# Side-chain replacements in a minibinder against an IrrE N-terminal-like domain-containing protein

The starting design is an 88-residue minibinder that lays a helix and a short strand against its target, an IrrE N-terminal-like domain-containing protein from Nitrospirota.

The target sequence, which may be one domain of the protein, is: MHRSRPIKITLADLEQLAQTLSIKVSYENLKTSRGGSCRVRETRRIIINKHLPNSEKINLLAKELGEFELAGLDIPEPVRKKIERESREKGREGNQ

The starting binder is: NNYKENLKAASPIFTDKLLQQVKDIFESSKSKKEAKKKLEKFADKEAKSLSKKEKLDLYFFLAVLYVMVDEGIPFGKDPIEFKVSHSQ

Structure prediction before any mutation:
Amino acid sequence: MHRSRPIKITLADLEQLAQTLSIKVSYENLKTSRGGSCRVRETRRIIINKHLPNSEKINLLAKELGEFELAGLDIPEPVRKKIERESREKGREGNQ
Amino acid sequence: NNYKENLKAASPIFTDKLLQQVKDIFESSKSKKEAKKKLEKFADKEAKSLSKKEKLDLYFFLAVLYVMVDEGIPFGKDPIEFKVSHSQ
């Protein structure tokens, strides 16, 4: 089967997945920082610089979600492919 | 009462003095808006003497504090873990 071009996804698509994982997503002024993750009490969060272009917010959120266990989740194919793509670039650091 | 341990492990910016000043802001502020303004002013002042890497840590920490303020979570009671993305 051919590999089709990636379907354009939105922040809302990724935010919905985060909600399924019980991960809260926030957008804040981070000055020069792009974002990161945290845990406060029992709640895991991904915080993204609100001033990033939307395409960069999407890329970062997908990359951060790739750090979580996604097996067994019913994830829309375009969303799963985006996460895999962004996680693959992070994996270039030779984590293996 | 070991809320400081994870923070101190995450970045050298987390001294006892800095963490106490943040706690004082949470406890003295009368509204969410006031707390956020004080936290931002505090962070901007602290940033003046920090390296580029330390500024990234500080401003990500500020964002975590904003979330805590918005959700009514007091500072100084619960452990906070965080990891800053330093990617380009």
């Amino acid at each position: 089967m051919h590999r089709s071009r990636p379907i354009k996804i939105t922040l809302a698509d990724l935010e919905q997945l985060a909600q399924t994982l019980s991960i809260k997503v926030s957008y804040e002024n981070l000055k020069t920082s792009r974002g990161g993750s945290c845990r406060v009490r029992e709640t895991r969060r991904i915080i993204i610089n609100k001033h990033l272009p939307n395409s960069e917010k999407i890329n970062l959120l997908a990359k951060e979600l790739g750090e979580f266990e996604l097996a067994g989740l019913d994830i829309p194919e375009p969303v799963r492919k985006k996460i895999e793509r962004e996680s693959r670039e992070k994996g270039r650091e030779g984590n293996q | 009462n070991n809320y400081k341990e994870n923070l101190k492990a995450a970045s050298p910016i987390f001294t006892d003095k800095l963490l106490q000043q943040v706690k004082d802001i949470f406890e003295s502020s009368k509204s969410k808006k006031e707390a956020k303004k004080k936290l931002e002013k505090f962070a901007d002042k602290e940033a003046k003497s920090l390296s580029k890497k330390e500024k990234l840590d500080l401003y990500f920490f500020l964002a975590v504090l904003y979330v805590m303020v918005d959700e009514g979570i007091p500072f100084g009671k619960d452990p906070i873990e965080f990891k800053v993305s330093h990617s380009q």

The binder's fourth helix crosses the target's strands and adjoining loops, presenting Leu56, Tyr59, Phe60, Ala63, Val64, Val67 and Met68. Its strand and the following loop pair with the target backbone from Gly35 to Arg39, while Glu40 and Asp44 of its third helix form salt bridges with target Lys31.

All structures and effects described here come from computational assessment of the interface, not from experiment. Each design is built on and compared with the reference, the best design so far, which is initially the starting binder.

## Design 1: I73D/E81M

Binder Ile73, in a loop, rests against target Val40 and Arg41, and Glu81, in the strand, lies against target Arg39 and pairs with its backbone. With both replaced, the design is less likely to bind, by the model. Asp73 only grazes Arg41, Met81 loses the backbone pairing, and binder Leu56 leaves target Thr32. Lost nonpolar cover or weaker strand pairing could be responsible, but the replacements cannot be separated.

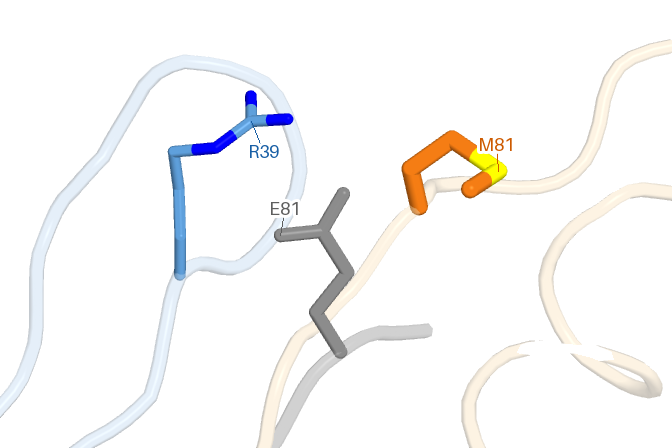
E81M beside target Arg39, with the old binder laid onto the new pose, the old side chain gray, the new one orange and target residues blue. Throughout, dashed lines are the polar contacts of just the one model drawn; a bond that most other predictions lack is treated as absent in the text.

## Design 2: F60L/F82W

Binder Phe60 spans target Leu30, Gly35, Gly36, Ser37 and Ile47, whereas Phe82, in the strand, only brushes target Ser37 and Cys38. The model rates this pair of replacements less likely to bind. Trp82 settles against Cys38, but the leucine gives up Ser37 and Ile47, and binder Ala63 also loses Ile47. Either the smaller leucine or the bulkier tryptophan may impair the fit.

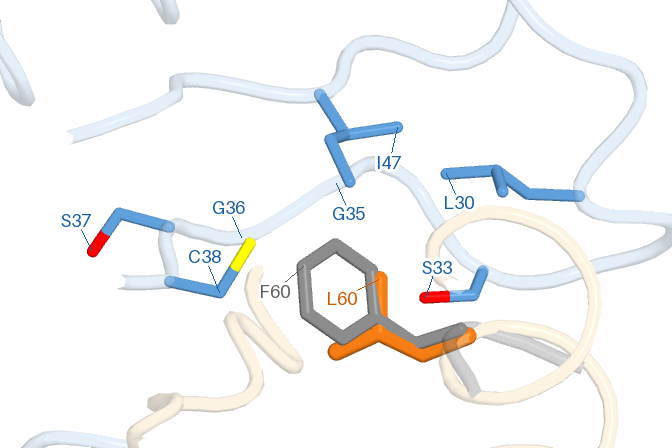
F60L among target Leu30, Gly35, Gly36, Ser37 and Ile47.

## Design 3: I80K

Ile80, in the binder's strand, leans on target Val40. A lysine here lowers the predicted likelihood of binding. It finds no lasting partner, and the binder shifts, making new backbone hydrogen bonds to target Arg39 and Arg41 while its Asp78 loses a salt bridge to Arg41. A nonpolar contact with Val40 probably helps keep the strand in register.

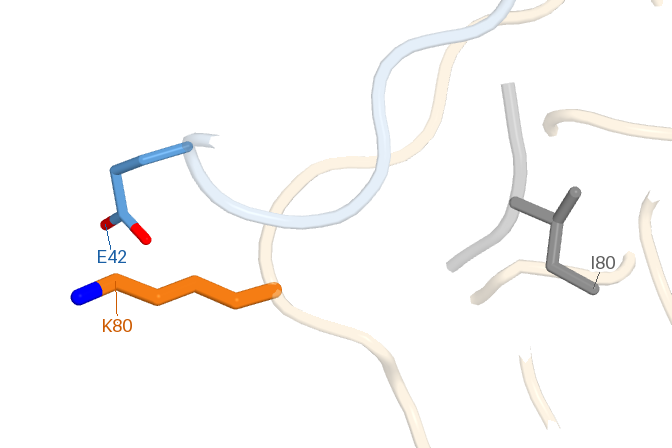
I80K near target Glu42, with the old binder laid onto the new pose.

## Design 4: M68G

Binder Met68 reaches target Val40 from the fourth helix. Without its side chain, the design is less likely to bind in the model. Gly68 hardly reaches Val40, and new contacts from the binder's tail to target Lys63 and Glu64 do not compensate. The likely cost is an exposed valine, although glycine may also weaken the helix.

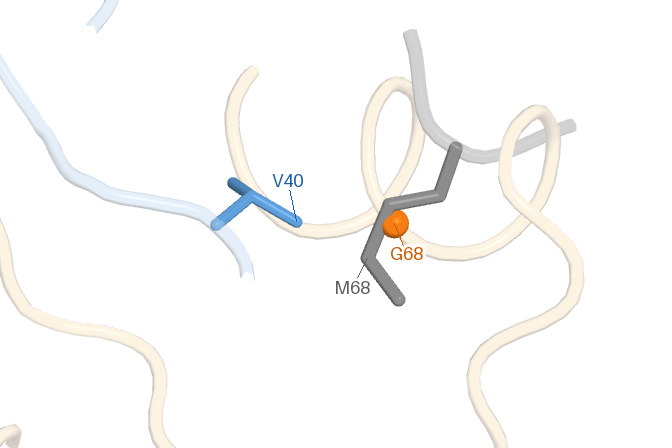
M68G beside target Val40.

## Design 5: F60L

Binder Phe60, which covers target Leu30, Gly35 to Ser37 and Ile47, is now replaced alone. The computed likelihood of binding is about the same, and the reference stands. Leucine keeps all of these contacts except Ser37, so the ring appears dispensable. The setback in design 2 thus points to F82W, alone or in combination.

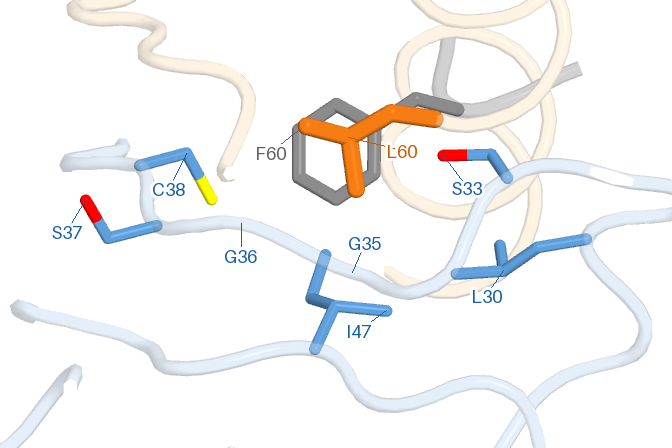
F60L alone, with target Leu30, Gly35 to Cys38 and Ile47.

## Design 6: S85D

Binder Ser85, in the loop after the strand, shares a backbone hydrogen bond with target Gly35. With aspartate, the design is more likely to bind, by the model, and becomes the reference. Asp85 keeps that bond, forms salt bridges with target Arg34 and Lys63, and lies against target Leu60. Attraction to these basic residues presumably outweighs repulsion from nearby target Glu64.

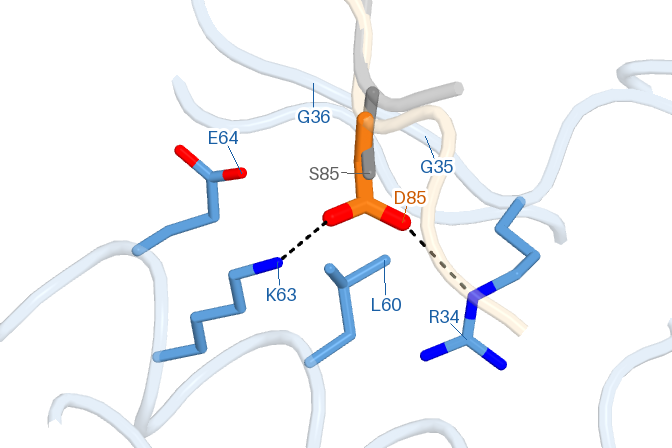
S85D among target Arg34, Gly35, Leu60, Lys63 and Glu64.

## Design 7: V64K

Val64, in the binder's fourth helix, sits against target Cys38. The model finds the lysine variant far less likely to bind. The lysine still meets Cys38 and hydrogen-bonds to the backbone of target Arg39, but binder Met68 and Ile73 lose target Val40, and binder Asp78 no longer rests on target Arg41. A long, charged side chain seems to disrupt this nonpolar cluster, at a cost that a hydrogen bond cannot repay.

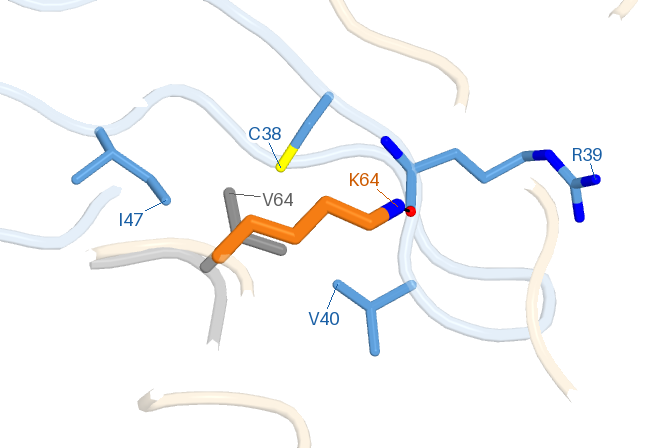
V64K with target Cys38, Arg39, Val40 and Ile47.

## Design 8: V84Q

Val84, in the binder's strand, has only glancing contact with target Ser33, Gly35 and Gly36. Glutamine makes binding less likely in the prediction. It gains a hydrogen bond to Ser33, so the contacts do not explain the decline.

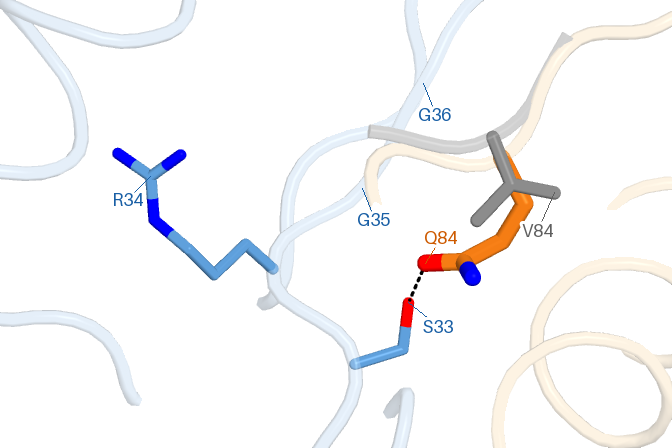
V84Q beside target Ser33, Arg34, Gly35 and Gly36.

## Design 9: V84E

The same binder valine, at the fringe of target Ser33, Gly35 and Gly36, now becomes glutamate. By the model, this design is less likely to bind. Glu84 has no stable partner, and although contacts appear with target Cys38 and Arg41, binder Asp85 loses its hold on target Arg34, Gly35 and Leu60. Long polar side chains may suit this strand position poorly, in this case unsettling the neighbouring aspartate.

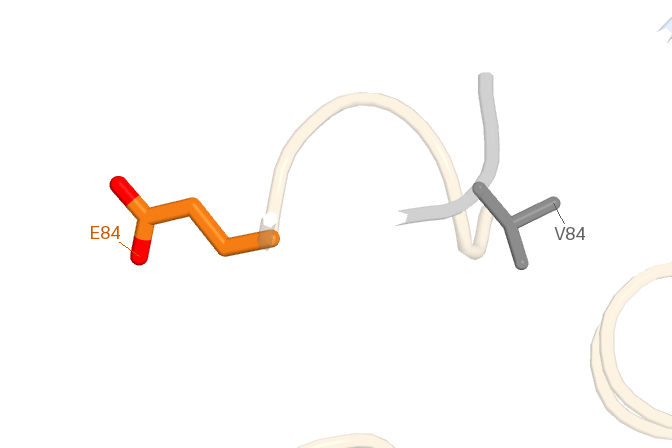
V84E, with the old binder laid onto the new pose and no target residue close enough to draw.

## Design 10: Y59E/K83Q

Binder Tyr59 lies against target Lys31, while Lys83 pairs with the backbone of target Ser37 and forms a salt bridge with target Glu67. Together the replacements leave the modelled likelihood of binding essentially level, and neither is kept. Glu59 hydrogen-bonds along the target loop from Lys31 to Ser33, and Gln83 retains the backbone pairing. However, the bridge to Glu67 disappears, as does that from binder Glu40 to Lys31, so gains and losses may cancel.

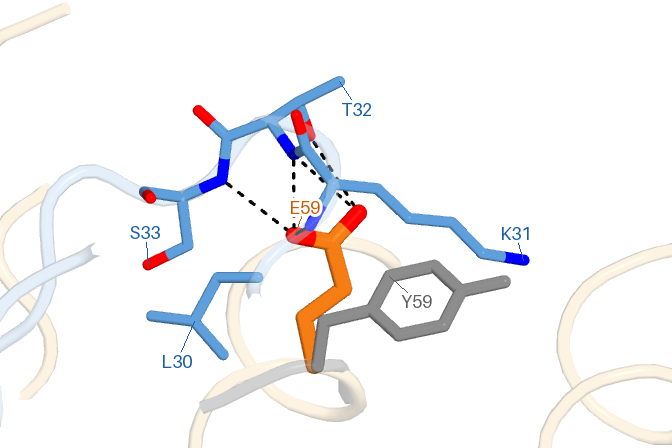
Y59E beside target Leu30, Lys31, Thr32 and Ser33.

## Design 11: V84S

Serine takes the place of binder Val84, which skims target Ser33, Gly35 and Gly36. The design is predicted to be about as likely to bind as the reference, which is retained. Ser84 makes the same light contacts, though binder Phe82 slips from target Cys38. Set beside glutamine and glutamate, this suggests that length matters more here than polarity.

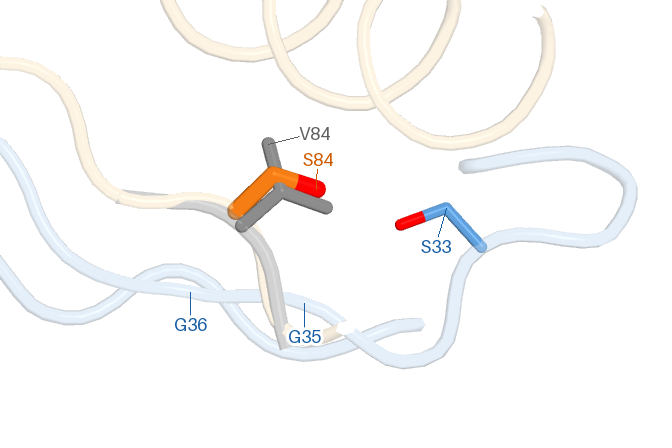
V84S with target Ser33, Gly35 and Gly36.

## Design 12: E71K/F82M

Glu71, in the binder's fourth helix, forms a salt bridge with target Arg45, and binder Phe82 rests on target Cys38. The model judges the double replacement more likely to bind, and both changes join S85D in the reference. Met82 keeps the Cys38 contact, while Lys71 trades the bridge for a like charge near Arg45, so the contacts offer no clear explanation. Flexible methionine might fit more easily, but neither replacement can be credited alone.

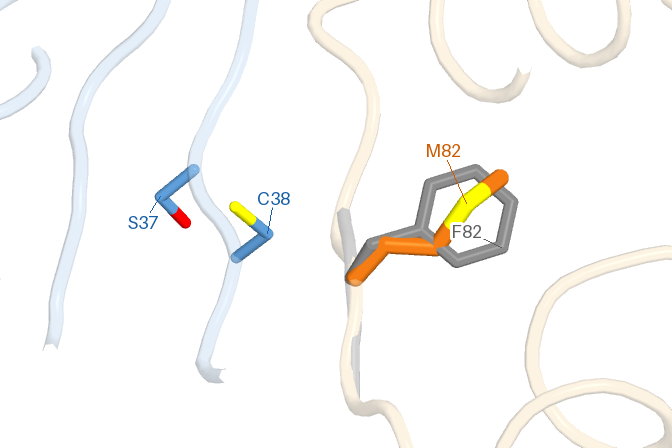
F82M beside target Ser37 and Cys38.

## Design 13: A63G

Ala63, in the binder's fourth helix, contacts target Glu28 and Ile47. Removing its methyl group makes the design more likely to bind, by the model, and A63G is carried forward. Glycine itself scarcely meets the target, but binder Val64 now reaches Ile47, Tyr66 meets Glu28, and Glu40 lies against target Lys31. The smaller residue probably lets the helix settle closer.

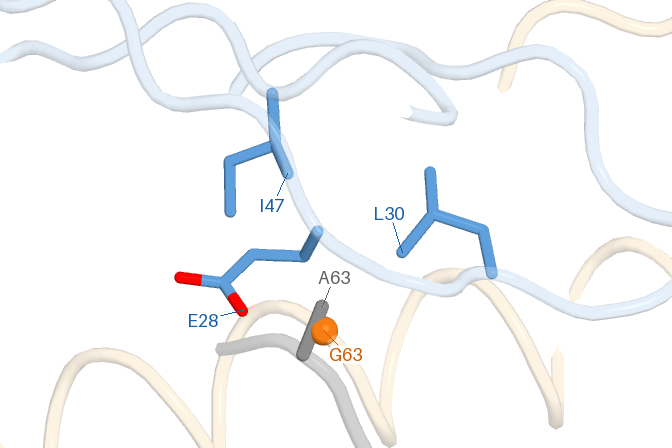
A63G with target Glu28, Leu30 and Ile47.

## Design 14: N6L

Asn6, in the binder's first helix, has no persistent contact with the target. Leucine leaves the predicted chance of binding much as it was and is not adopted. It makes no lasting contact either, consistent with a position outside the interface.

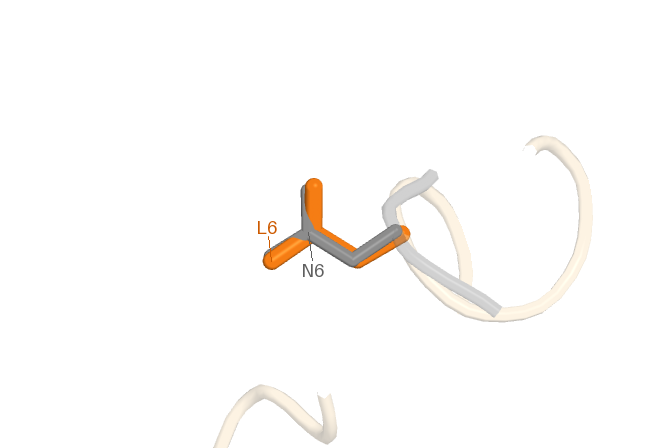
N6L, with no target residue close enough to draw.

## Design 15: E40Q

Binder Glu40 lies along target Lys31 and forms a salt bridge with it. In the model, the neutral amide is about equally likely to bind, and the reference stays. Gln40 only grazes the lysine; binder Asp44, which also pairs with Lys31, may be sufficient.

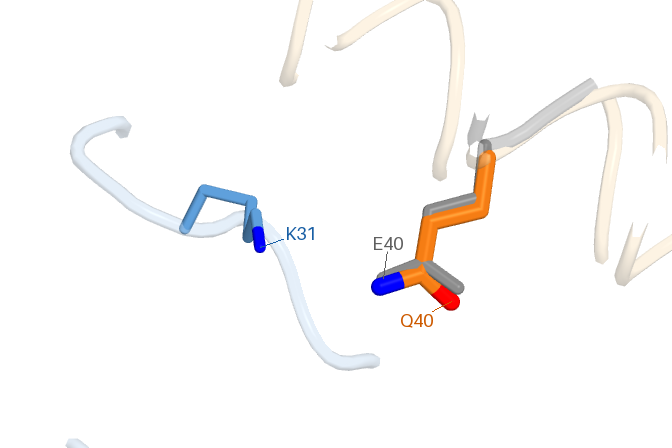
E40Q beside target Lys31.

## Design 16: L56Q

Binder Leu56 touches target Thr32 and hydrogen-bonds through its backbone to target Ser33. Glutamine makes binding neither more nor less likely by the model, so leucine remains. Gln56 keeps the hydrogen bond and leans on Ser33, while binder Tyr59 gains target Leu30. This polar loop appears to accept either side chain.

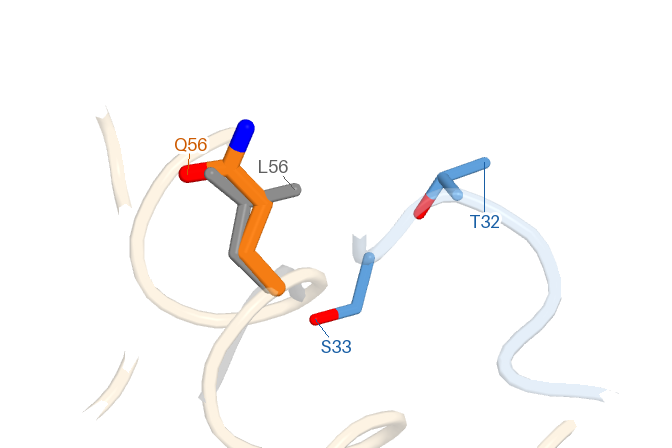
L56Q with target Thr32 and Ser33.

## Design 17: F60V

In the reference, binder Phe60 covers target Gly35 to Ser37 and Ile47. With valine, the computed likelihood of binding holds roughly steady, and the reference is unchanged. Val60 retains only Gly35; binder Leu56 and Met82 lose target Thr32 and Cys38, respectively, while Tyr59 gains target Leu30. As with leucine, the ring's broad contact seems to contribute less than its extent suggests.

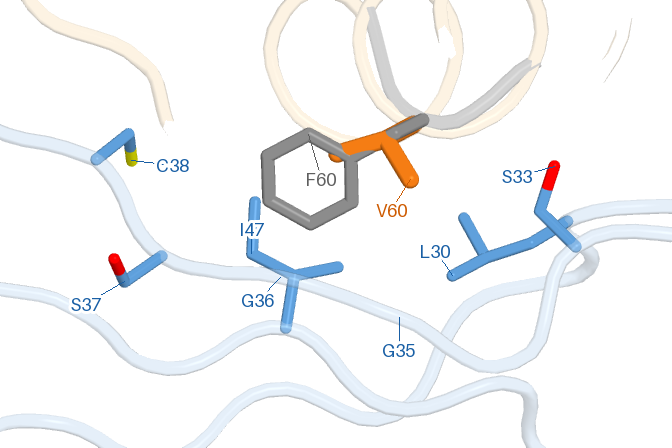
F60V among target Leu30, Gly35, Gly36, Ser37 and Ile47.

## Design 18: G63H/D85Y

Binder Gly63 lies just within reach of target Glu28, Leu30 and Ile47, and Asp85 bridges target Arg34 and Lys63. This design is far less likely to bind, by the model. His63 presses on Glu28 and Leu30 and hydrogen-bonds to the backbone of target Asn29. Tyr85 keeps the backbone bond to target Gly35 and lies against Arg34 and Lys63 without the salt bridges. Binder Glu40 also loses target Lys31, and Leu56 its bond to target Ser33. Histidine may displace the helix while tyrosine removes a useful charge, but their shares are unknown.

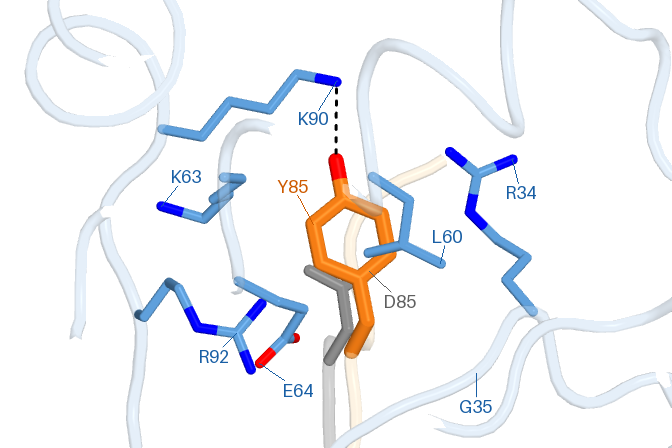
D85Y among target Arg34, Gly35, Leu60, Lys63 and Glu64.

## The final design: A63G/E71K/F82M/S85D

Design 13 is the best overall and, by the model, far more likely to bind than the start, with a confidently predicted interface.

Its sequence is: NNYKENLKAASPIFTDKLLQQVKDIFESSKSKKEAKKKLEKFADKEAKSLSKKEKLDLYFFLGVLYVMVDKGIPFGKDPIEMKVDHSQ

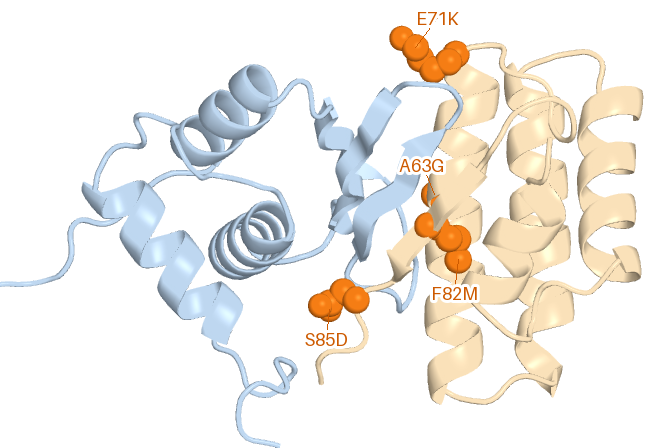
The final complex, with the target pale blue, the binder pale orange and the side chains that differ from the start as orange spheres.

## What the predictions favor

The predictions favor a binder that pairs with the target backbone from Gly35 to Arg39 and covers target Cys38, Val40 and Ile47 with nonpolar side chains. Binder Val64, Met68 and Ile80 appear to carry this patch, alongside Ile73 and Met82. Glycine is preferred at binder position 63, probably for close approach of the helix, and aspartate at 85, where it meets target Arg34 and Lys63. Binder Lys71 and Met82 are supported only as a pair.

The binder has latitude at position 60, where leucine or valine serves about as well as phenylalanine, and it tolerates glutamine at 40 or 56 and serine at 84. The model disfavors lysine at 80 and especially at 64, glycine at 68, long polar side chains at 84 and probably tryptophan at 82. It also disfavors I73D combined with E81M and, strongly, bulky rings placed together at 63 and 85.